# Interface mutations in a minibinder against a NUDIX domain-containing protein

Target, a NUDIX domain-containing protein: MPPHASHSSGILLFRFQDSRLQMFLVHPGGPFWENRDENAWSIPKGLMEGDENPLQAARREFREETGFDIDGEFLDLGMVRQPSGKMIHAYALQKDLDEKMVVSNKFSLEWPKKSGIVKEYPEIDRAAWLNSEQGKKKIHKGQIAFIDRLVEMLGGGTKGREESVRLENKLSPTEMHRSISSKPSKQLKLTNWSNDHDSK

Starting minibinder: PMTRAEAIARLRRLIRERVEQFVAQGRVGEAAEYGKHVARLADFLFDMPPEELRAELAGMDEDYRELLGEGLRAVLAA

Predicted structure:
């Protein structure tokens, strides 16, 4: 066993679709998880191996769990300590992907127990792009802080919204967000994202 | 009496012992993926308050309760 708390690293991918923030989460496979939805999803993550730094581990686990190789300008979301004592370090990256193309490794489990029947289950059986409200309901409670930190970094770290987007006000909401890299900007919309501070 | 942290450490040890049983049966490739599955389940359970954990165990499939074994009782008792 580790001489101290276990350390995992993972990546919270995000994108903007119709000016709404969406986050990429995955759902574990196997008989325990098949009928569970709330408090069951996760960022793709796993234990650090060898001499990896946390970002190296996070990228490797993302590839292992989803089949996608990702790189870019990562935001460091920092660490959270779980009630169990486990430490998770998360990064965020703005990048789009097709969740239907996720390819997961599989594991074998004799199920039902003592049946002699060994079944294969995917490690990840579902993946989805979720808005922040849905994401916080579905993600494991111990990871909600990463969603809150991402939201704060995308909106609270800038001086207001720099764009005055000429989207139609009758649609109200919202509007567009830029990538973190290019504009120092912001976000905004009248979706779940804007419910807390209005407008994007 | 055992603290919750000590109970969790005991449960992690029991999980490792079961993974080692897979290895002893010659199922080395399965041991790694089985271990990840069980660890994810155990992490989910370890993060619950005791009353939520009791409710979860009351509804849990007996095969999964057996998979996690006595370690869950120790966590509940802590």
């Amino acid at each position: 066993m580790p001489p101290h708390a276990s350390h995992s690293s993972g990546i919270l991918l995000f994108r903007f679709q119709d000016s709404r923030l969406q986050m990429f989460l995955v759902h574990p496979g196997g008989p325990f998880w098949e009928n569970r939805d709330e408090n069951a999803w996760s960022i793709p993550k796993g234990l650090m191996e060898g001499d990896e730094n946390p970002l190296q581990a996070a990228r490797r686990e993302f590839r292992e769990e989803t089949g996608f190789d990702i790189d870019g300008e990562f935001l460091d979301l920092g660490m959270v300590r779980q009630p169990s004592g486990k430490m998770i370090h998360a990064y965020a990256l703005q990048k789009d992907l097709d969740e239907k193309m996720v390819v997961s490794n599989k594991f074998s489990l004799e199920w039902p127990k003592k049946s002699g029947i060994v079944k294969e289950y995917p490690e990840i059986d579902r993946a989805a792009w979720l808005n922040s409200e849905q994401g916080k309901k579905k993600i494991h409670k111990g990871q909600i802080a990463f969603i809150d930190r991402l939201v704060e970094m995308l909106g609270g770290g800038t001086k207001g919204r720099e764009e005055s987007v000429r989207l139609e006000n009758k649609l109200s909401p919202t509007e567009m967000h830029r990538s973190i890299s290019s504009k120092p900007s912001k976000q905004l919309k009248l979706t779940n994202w804007s419910n807390d501070h209005d407008s994007k | 009496p055992m603290t919750r942290a000590e109970a969790i450490a005991r449960l992690r040890r029991l999980i490792r012992e079961r993974v080692e049983q897979f290895v002893a049966q010659g199922r080395v490739g399965e041991a790694a993926e089985y271990g990840k599955h069980v660890a994810r389940l155990a992490d989910f359970l370890f993060d619950m308050p005791p009353e939520e954990l009791r409710a979860e165990l009351a509804g849990m499939d007996e095969d999964y309760r057996e998979l996690l074994g006595e370690g869950l009782r120790a966590v509940l008792a802590a």

All structures and binding effects described here were predicted by computation, and none was measured.

## The binder's first loop and helices 2 to 4

Val28→Ala was evaluated for its effect on binding, and the prediction was neutral. Neither side chain at this binder loop position made steady contact with the target, and the starting design remained the reference.

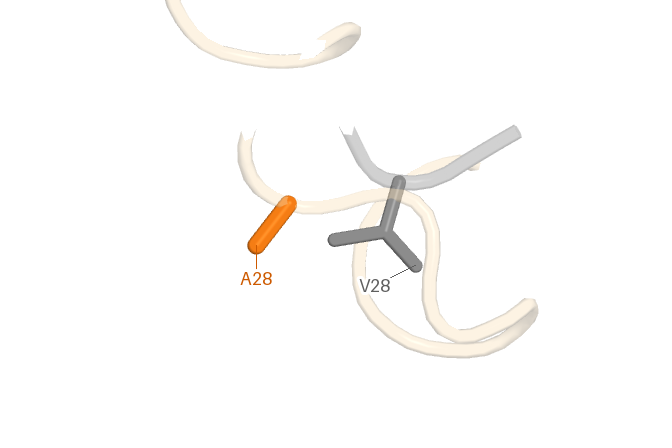
Val28→Ala, with the old side chain in gray and the new in orange; target residues, blue in close-ups, are too distant to appear here. Dashes in these pictures mark polar contacts in a single prediction; the text follows the consensus of the predictions, so the two can differ.

Glu56→Asp/Asp63→Ser gave a worse predicted binder. Glu56 had formed a salt bridge with target Arg36, while Asp63 had rested against target Trp111 and Lys113 and hydrogen-bonded to the latter's backbone. Shorter side chains might not reach these partners, but the candidate could not be placed reliably on the target.

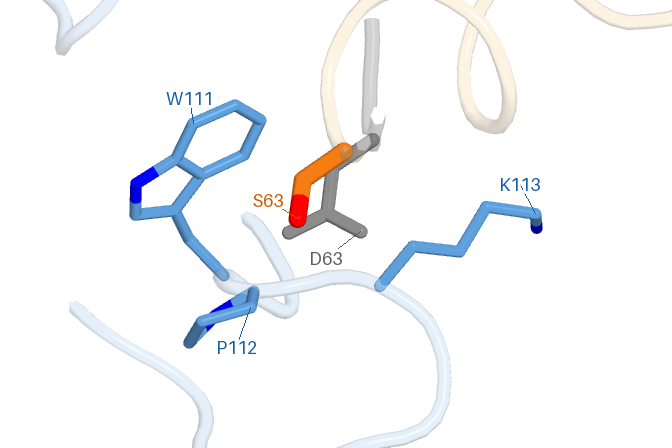
Asp63→Ser beside target Trp111, Pro112 and Lys113.

Leu41→Ile/Asp63→Glu was predicted to make the binder much tighter, and this candidate became the reference. Leu41 in helix 2 had touched target Phe32, whereas Ile41 also reached Trp33, suggesting a better fit to this aromatic patch. Glu63 added target Leu109 but lost the backbone hydrogen bond. Binder Arg27 and Gly29 gained backbone pairing with target Glu110 and Ser108, although binder Asp47 and Tyr64 lost some contacts. Neither mutation could be credited separately.

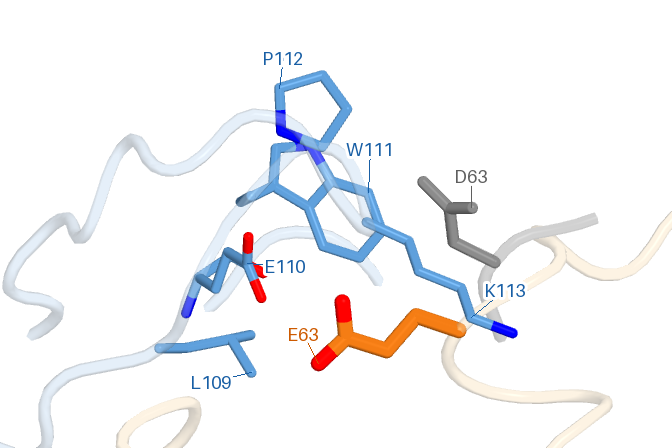
Asp63→Glu beside the target segment from Leu109 to Lys113.

With Asp47→Lys introduced, predicted affinity fell sharply. Asp47 had lain against target Pro83 and hydrogen-bonded to His140. No reliable bound arrangement emerged, but a long cation probably could not replace a short hydrogen-bond acceptor there.

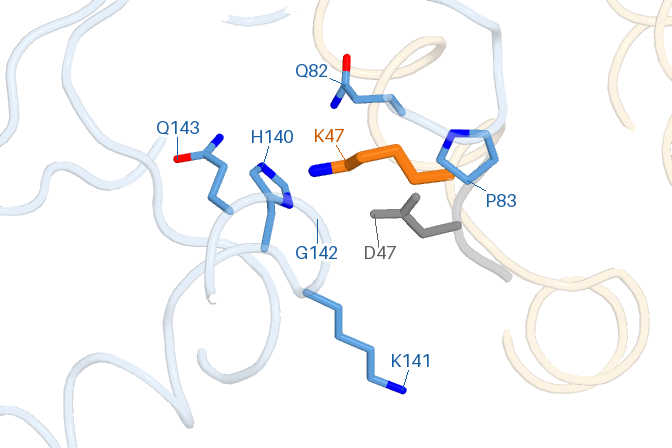
Asp47→Lys near target Gln82, Pro83, His140 and Lys141.

Glu62→Asp/Glu63→Gln was evaluated, and the predicted effect on binding was unfavorable. Glu62 had formed a salt bridge with target Lys113, which the shorter Asp62 only grazed. Gln63 stayed against target Trp111 and Lys113, exchanging Leu109 for a hydrogen bond to the Glu110 backbone. Weaker charge pairing around Lys113 may have contributed.

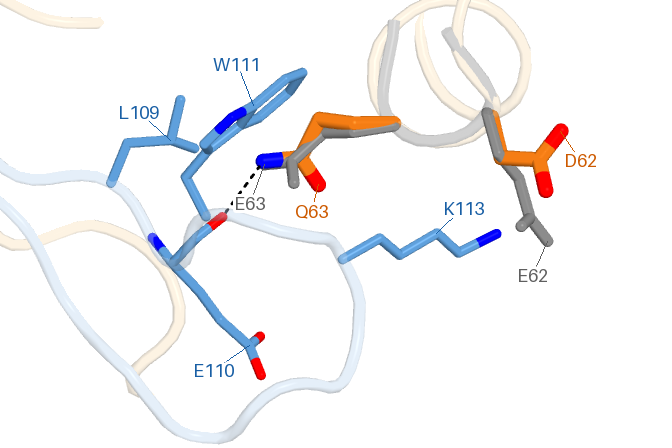
Glu62→Asp/Glu63→Gln with target Leu109, Glu110, Trp111 and Lys113.

## Helix 2 and the target strand around Phe107

Arg12→Gln/Glu33→Met gave a far worse predicted binder. Gln12 lost the arginine's hydrogen bond to target Ser84. Met33 kept contact with target Asn105 and Lys106 and added Phe107 and Glu123, but the backbone pairing of binder Arg27 and Gly29 disappeared. The extra packing apparently did not offset the lost hydrogen bonds.

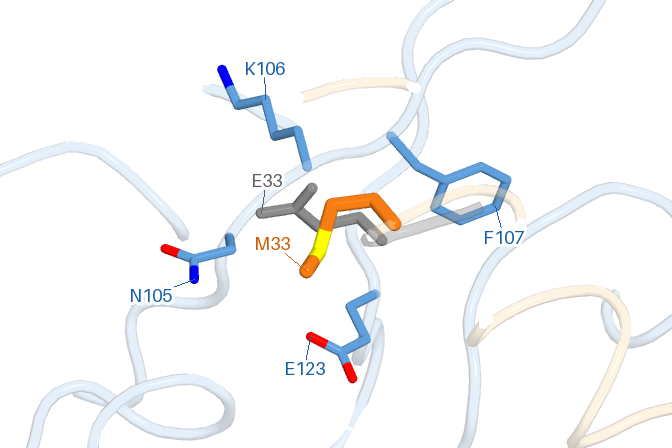
Glu33→Met among target Asn105, Lys106, Phe107 and Glu123.

Ile41→Tyr/Asp43→Glu was expected to make the binder much looser than the reference. Tyr41 still met target Phe32 and Trp33, but Glu43 lost the aspartate's salt bridges to target Lys45 and Lys86 and its backbone hydrogen bond to His140. The binder shifted, perhaps because the larger side chains no longer let helix 2 sit as before.

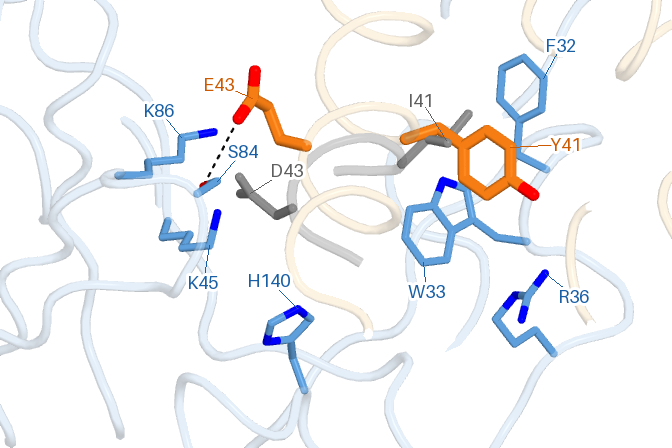
Ile41→Tyr/Asp43→Glu with target Phe32, Trp33, Lys45, Lys86 and His140.

With Val28→Ala/Tyr34→Phe introduced, computed affinity rose, and the candidate became the reference. Ala28 settled against target Leu109, which valine had only brushed, and binder Phe22 joined it there. Phe34 retained the tyrosine's contacts with target Phe107 and Leu109. Trimming bulk and removing a hydroxyl may have let this nonpolar cluster close. Val28→Ala alone had been neutral, but before the loop engaged the target, so its share remained uncertain.

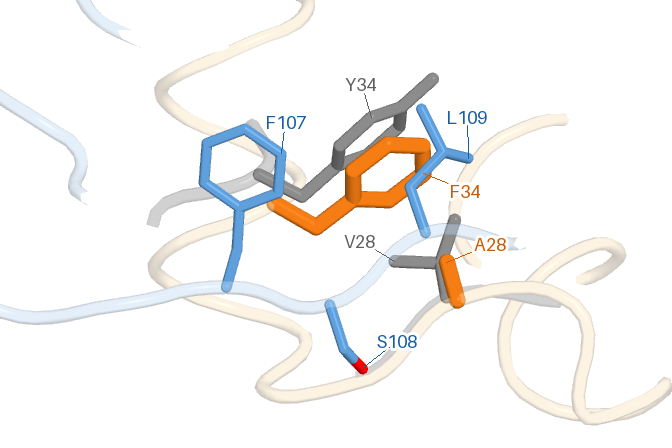
Val28→Ala/Tyr34→Phe beside target Phe107, Ser108 and Leu109.

Glu30→Lys/Glu62→Gln was assessed, and the prediction was neutral, leaving the reference unchanged. Lys30 kept contact with target Phe107 but gave up Lys106 and the hydrogen bonds to Ser108, while Gln62 still touched target Lys113. The Glu30 side-chain bonds therefore seemed dispensable.

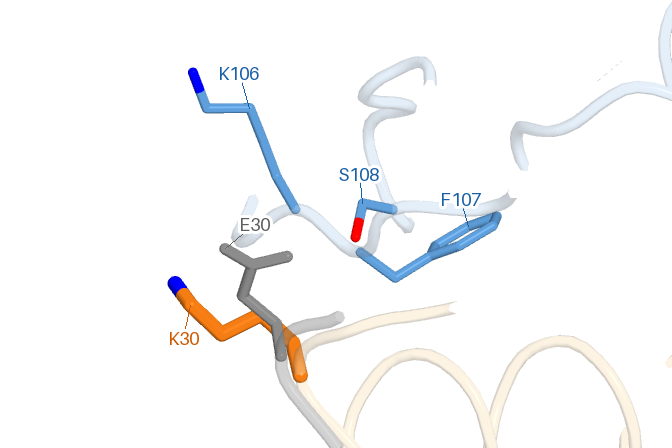
Glu30→Lys next to target Lys106, Phe107 and Ser108.

## The charged side chains of helices 2 to 4

Glu63→Ser produced no appreciable change in predicted binding and was not retained. Glu63 had lain along target Trp111, Pro112 and Lys113, hydrogen-bonding to the Lys113 backbone, whereas serine scarcely reached this loop. Those contacts may have mattered little, or a new salt bridge from binder Arg27 to target Glu110 may have compensated.

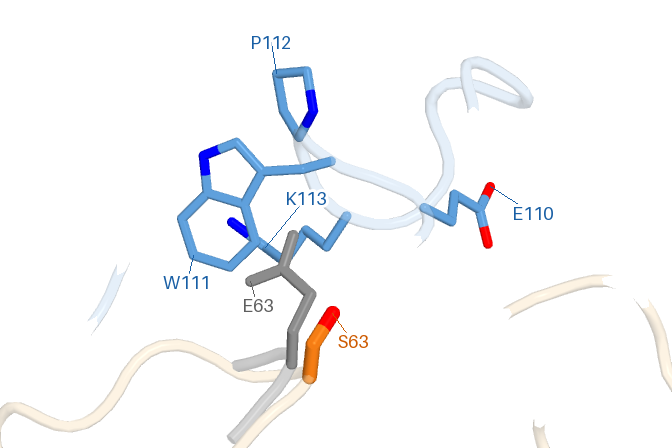
Glu63→Ser beside the target segment from Glu110 to Lys113.

Asp47→Ser/Glu66→Asp was predicted to loosen binding greatly. Asp66 preserved the salt bridge to target Lys113, whereas Ser47 lost the aspartate's hydrogen bonds to target Ser84 and His140. Position 47 was thus the likelier cause, consistent with the earlier lysine variant.

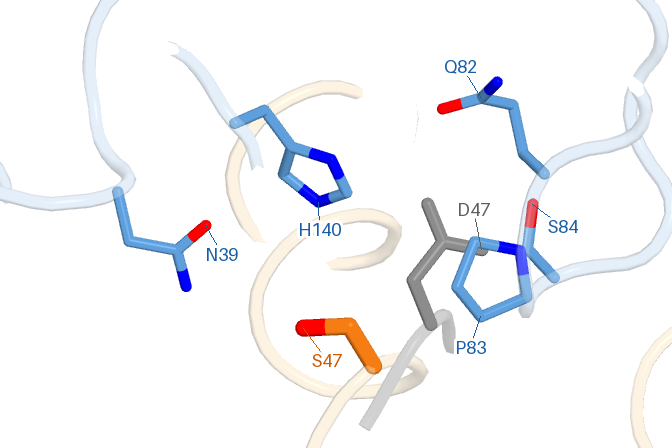
Asp47→Ser near target Asn39, Pro83, Ser84 and His140.

With Arg40→Leu/Glu63→Asp introduced, modelled affinity fell steeply. Asp63 reproduced the glutamate's contacts. Leu40 still lay against target Pro28 and Trp33 but could not form the salt bridge to Glu65, suggesting that this site needed charge as well as packing. The binder's first loop also lost contacts with target Leu109 and Glu110.

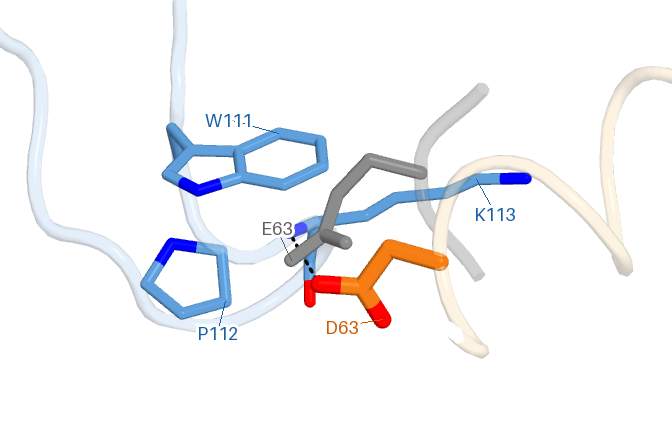
Glu63→Asp with target Trp111, Pro112 and Lys113.

Lys36→Ala/Glu56→Arg was evaluated, and the prediction was strongly unfavorable. Lys36 had formed salt bridges with target Glu61 and Glu64, and Glu56 with target Arg36. Removing one charge and reversing the other plausibly spoiled both sites, although the modelled complex was too uncertain to show this.

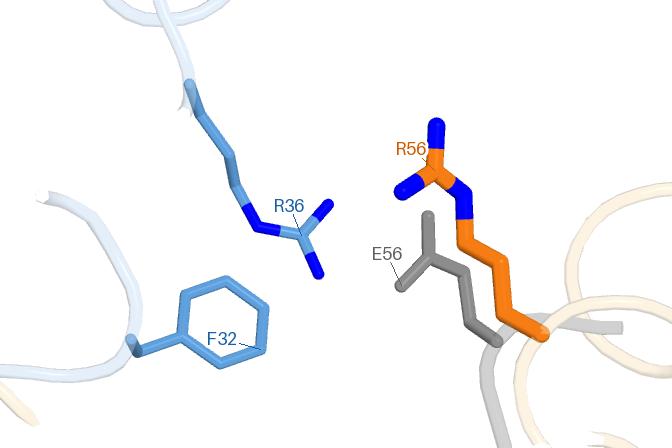
Glu56→Arg near target Phe32 and Arg36, with the variant superimposed on the earlier design's pose.

## Helices 1 and 2 and their connecting loop

Gly29→Asn/Phe34→Arg gave a much worse predicted binder. Asn29 lost the glycine's backbone pairing with target Ser108. Arg34 hydrogen-bonded to that residue's backbone but abandoned the ring's packing against target Phe107 and Leu109. The loop may have needed glycine's conformational freedom, and a charged side chain probably suited the nonpolar cluster poorly.

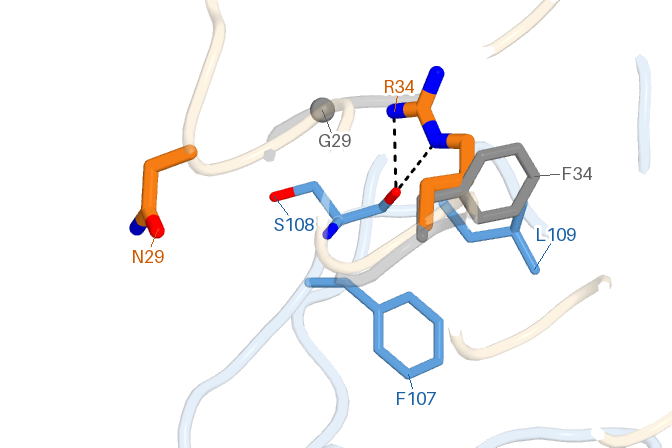
Gly29→Asn/Phe34→Arg beside target Phe107, Ser108 and Leu109.

Phe46→Leu was predicted to make the binder tighter, and this candidate became the reference. Both side chains rested against target Ser84, so the contacts did not explain the gain. The smaller leucine may simply have fitted more easily beside that loop.

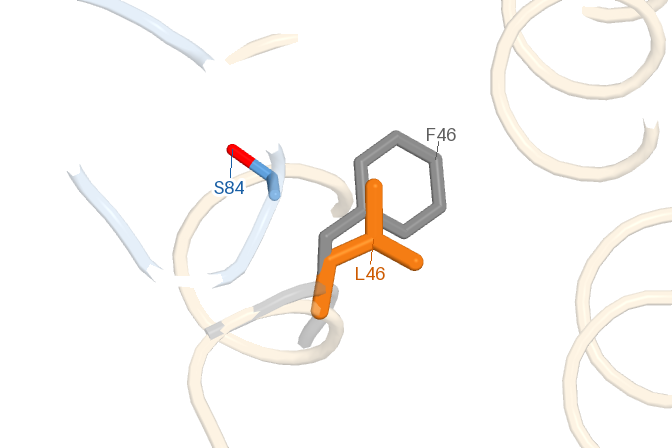
Phe46→Leu next to target Ser84.

With His37→Ile/Asp47→Val introduced, predicted affinity dropped greatly and the binder shifted. His37 had hydrogen-bonded to the backbone of target Gly29 and touched Gly30 and Phe107, and isoleucine kept none of this. Val47 still met target Pro83 and His140 and added Lys141, but lost the hydrogen bonds. Nonpolar contact seemed a poor substitute for these polar interactions.

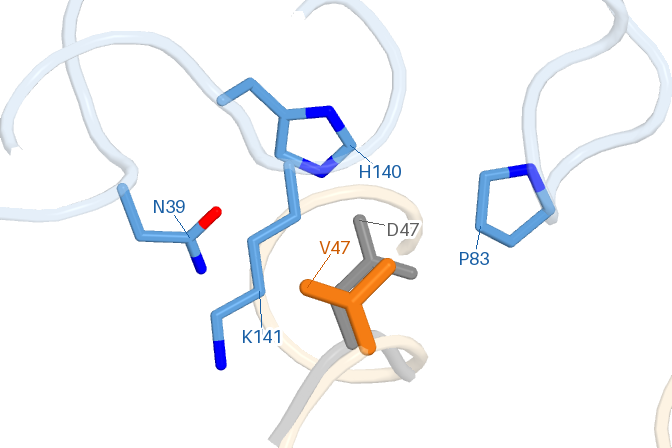
Asp47→Val near target Asn39, Pro83, His140 and Lys141, with the old binder superimposed on the new pose.

Arg12→Leu/Arg27→Met was assessed, and the computed effect was strongly unfavorable. Leu12 lost the arginine's hydrogen bond, which in this reference went to target Ser6, and Met27 lost the backbone pairing with target Glu110. The binder moved, and its first loop parted from target Ser108 and Leu109. Since methionine has the same backbone groups as arginine, the loss of pairing was probably indirect.

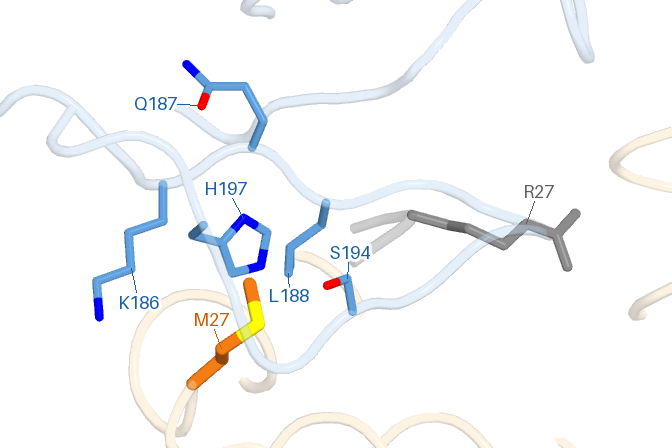
Arg27→Met near target Lys186, Gln187 and Leu188, with the old binder superimposed on the new pose.

Glu33→Arg/Glu56→Gln gave a far worse predicted binder. Arg33 removed a like-charge approach to target Glu123 and reached Asn105 and the Lys106 backbone, but left Phe107. Gln56 reduced the salt bridge with target Arg36 to a hydrogen bond, and the binder's first loop again lost contacts. Either mutation could have been responsible.

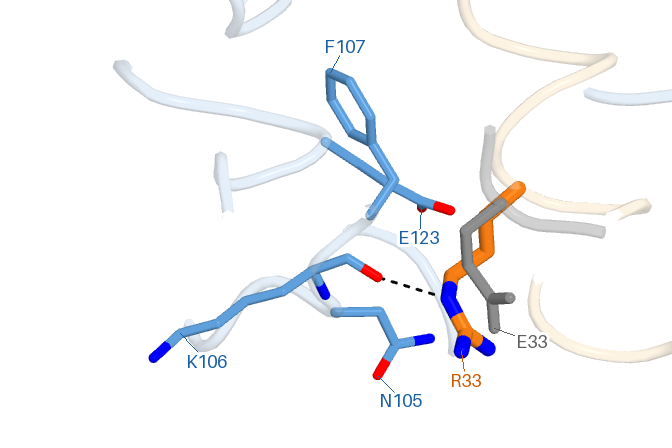
Glu33→Arg among target Asn105, Lys106, Phe107 and Glu123.

## The whole interface

The best design carried Val28→Ala/Tyr34→Phe/Leu41→Ile/Phe46→Leu/Asp63→Glu. It was predicted to bind far better than the start, with a confidently modelled interface.

Final sequence: PMTRAEAIARLRRLIRERVEQFVAQGRAGEAAEFGKHVARIADFLLDMPPEELRAELAGMDEEYRELLGEGLRAVLAA

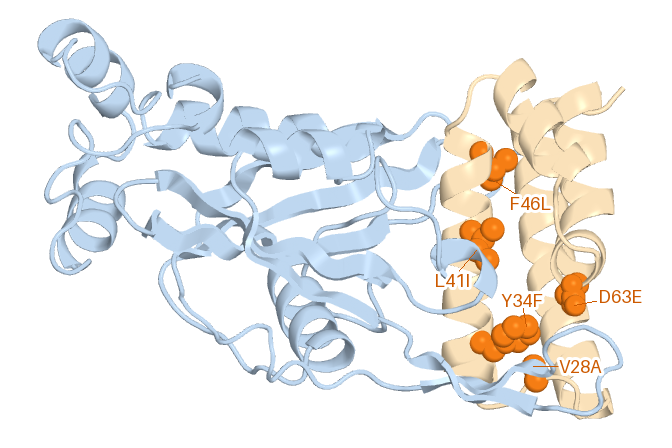
The final complex, with the target in pale blue, the binder in pale orange and the side chains that differ from the start as orange spheres.

The predictions favored well-fitted nonpolar side chains on the target's hydrophobic patches. Binder Ile41, Phe44 and Tyr64 covered the area around target Phe32 and Trp33, while binder Phe22, Ala28 and Phe34 covered that around target Phe107 and Leu109. Alongside, binder Arg27 and Gly29 paired with the target strand's backbone, an arrangement disrupted in many of the poorest candidates. At binder position 46, leucine was preferred to phenylalanine.

The predictions also favored matched polar partners, most clearly binder Asp47 at target Ser84 and His140. Evidence from paired mutations supported keeping binder Arg12 and His37 for hydrogen bonding, Lys36 and Arg40 opposite the target's Glu61, Glu64 and Glu65, and binder Asp43 and Glu56 opposite target Lys86 and Arg36. Binder positions 30, 62 and 63 tolerated some polar substitutions. The changes to avoid, on these predictions, were replacing Asp47, removing or reversing the paired charges of helices 2 and 3, putting charge or extra bulk into the nonpolar clusters, and disturbing the first loop's backbone pairing.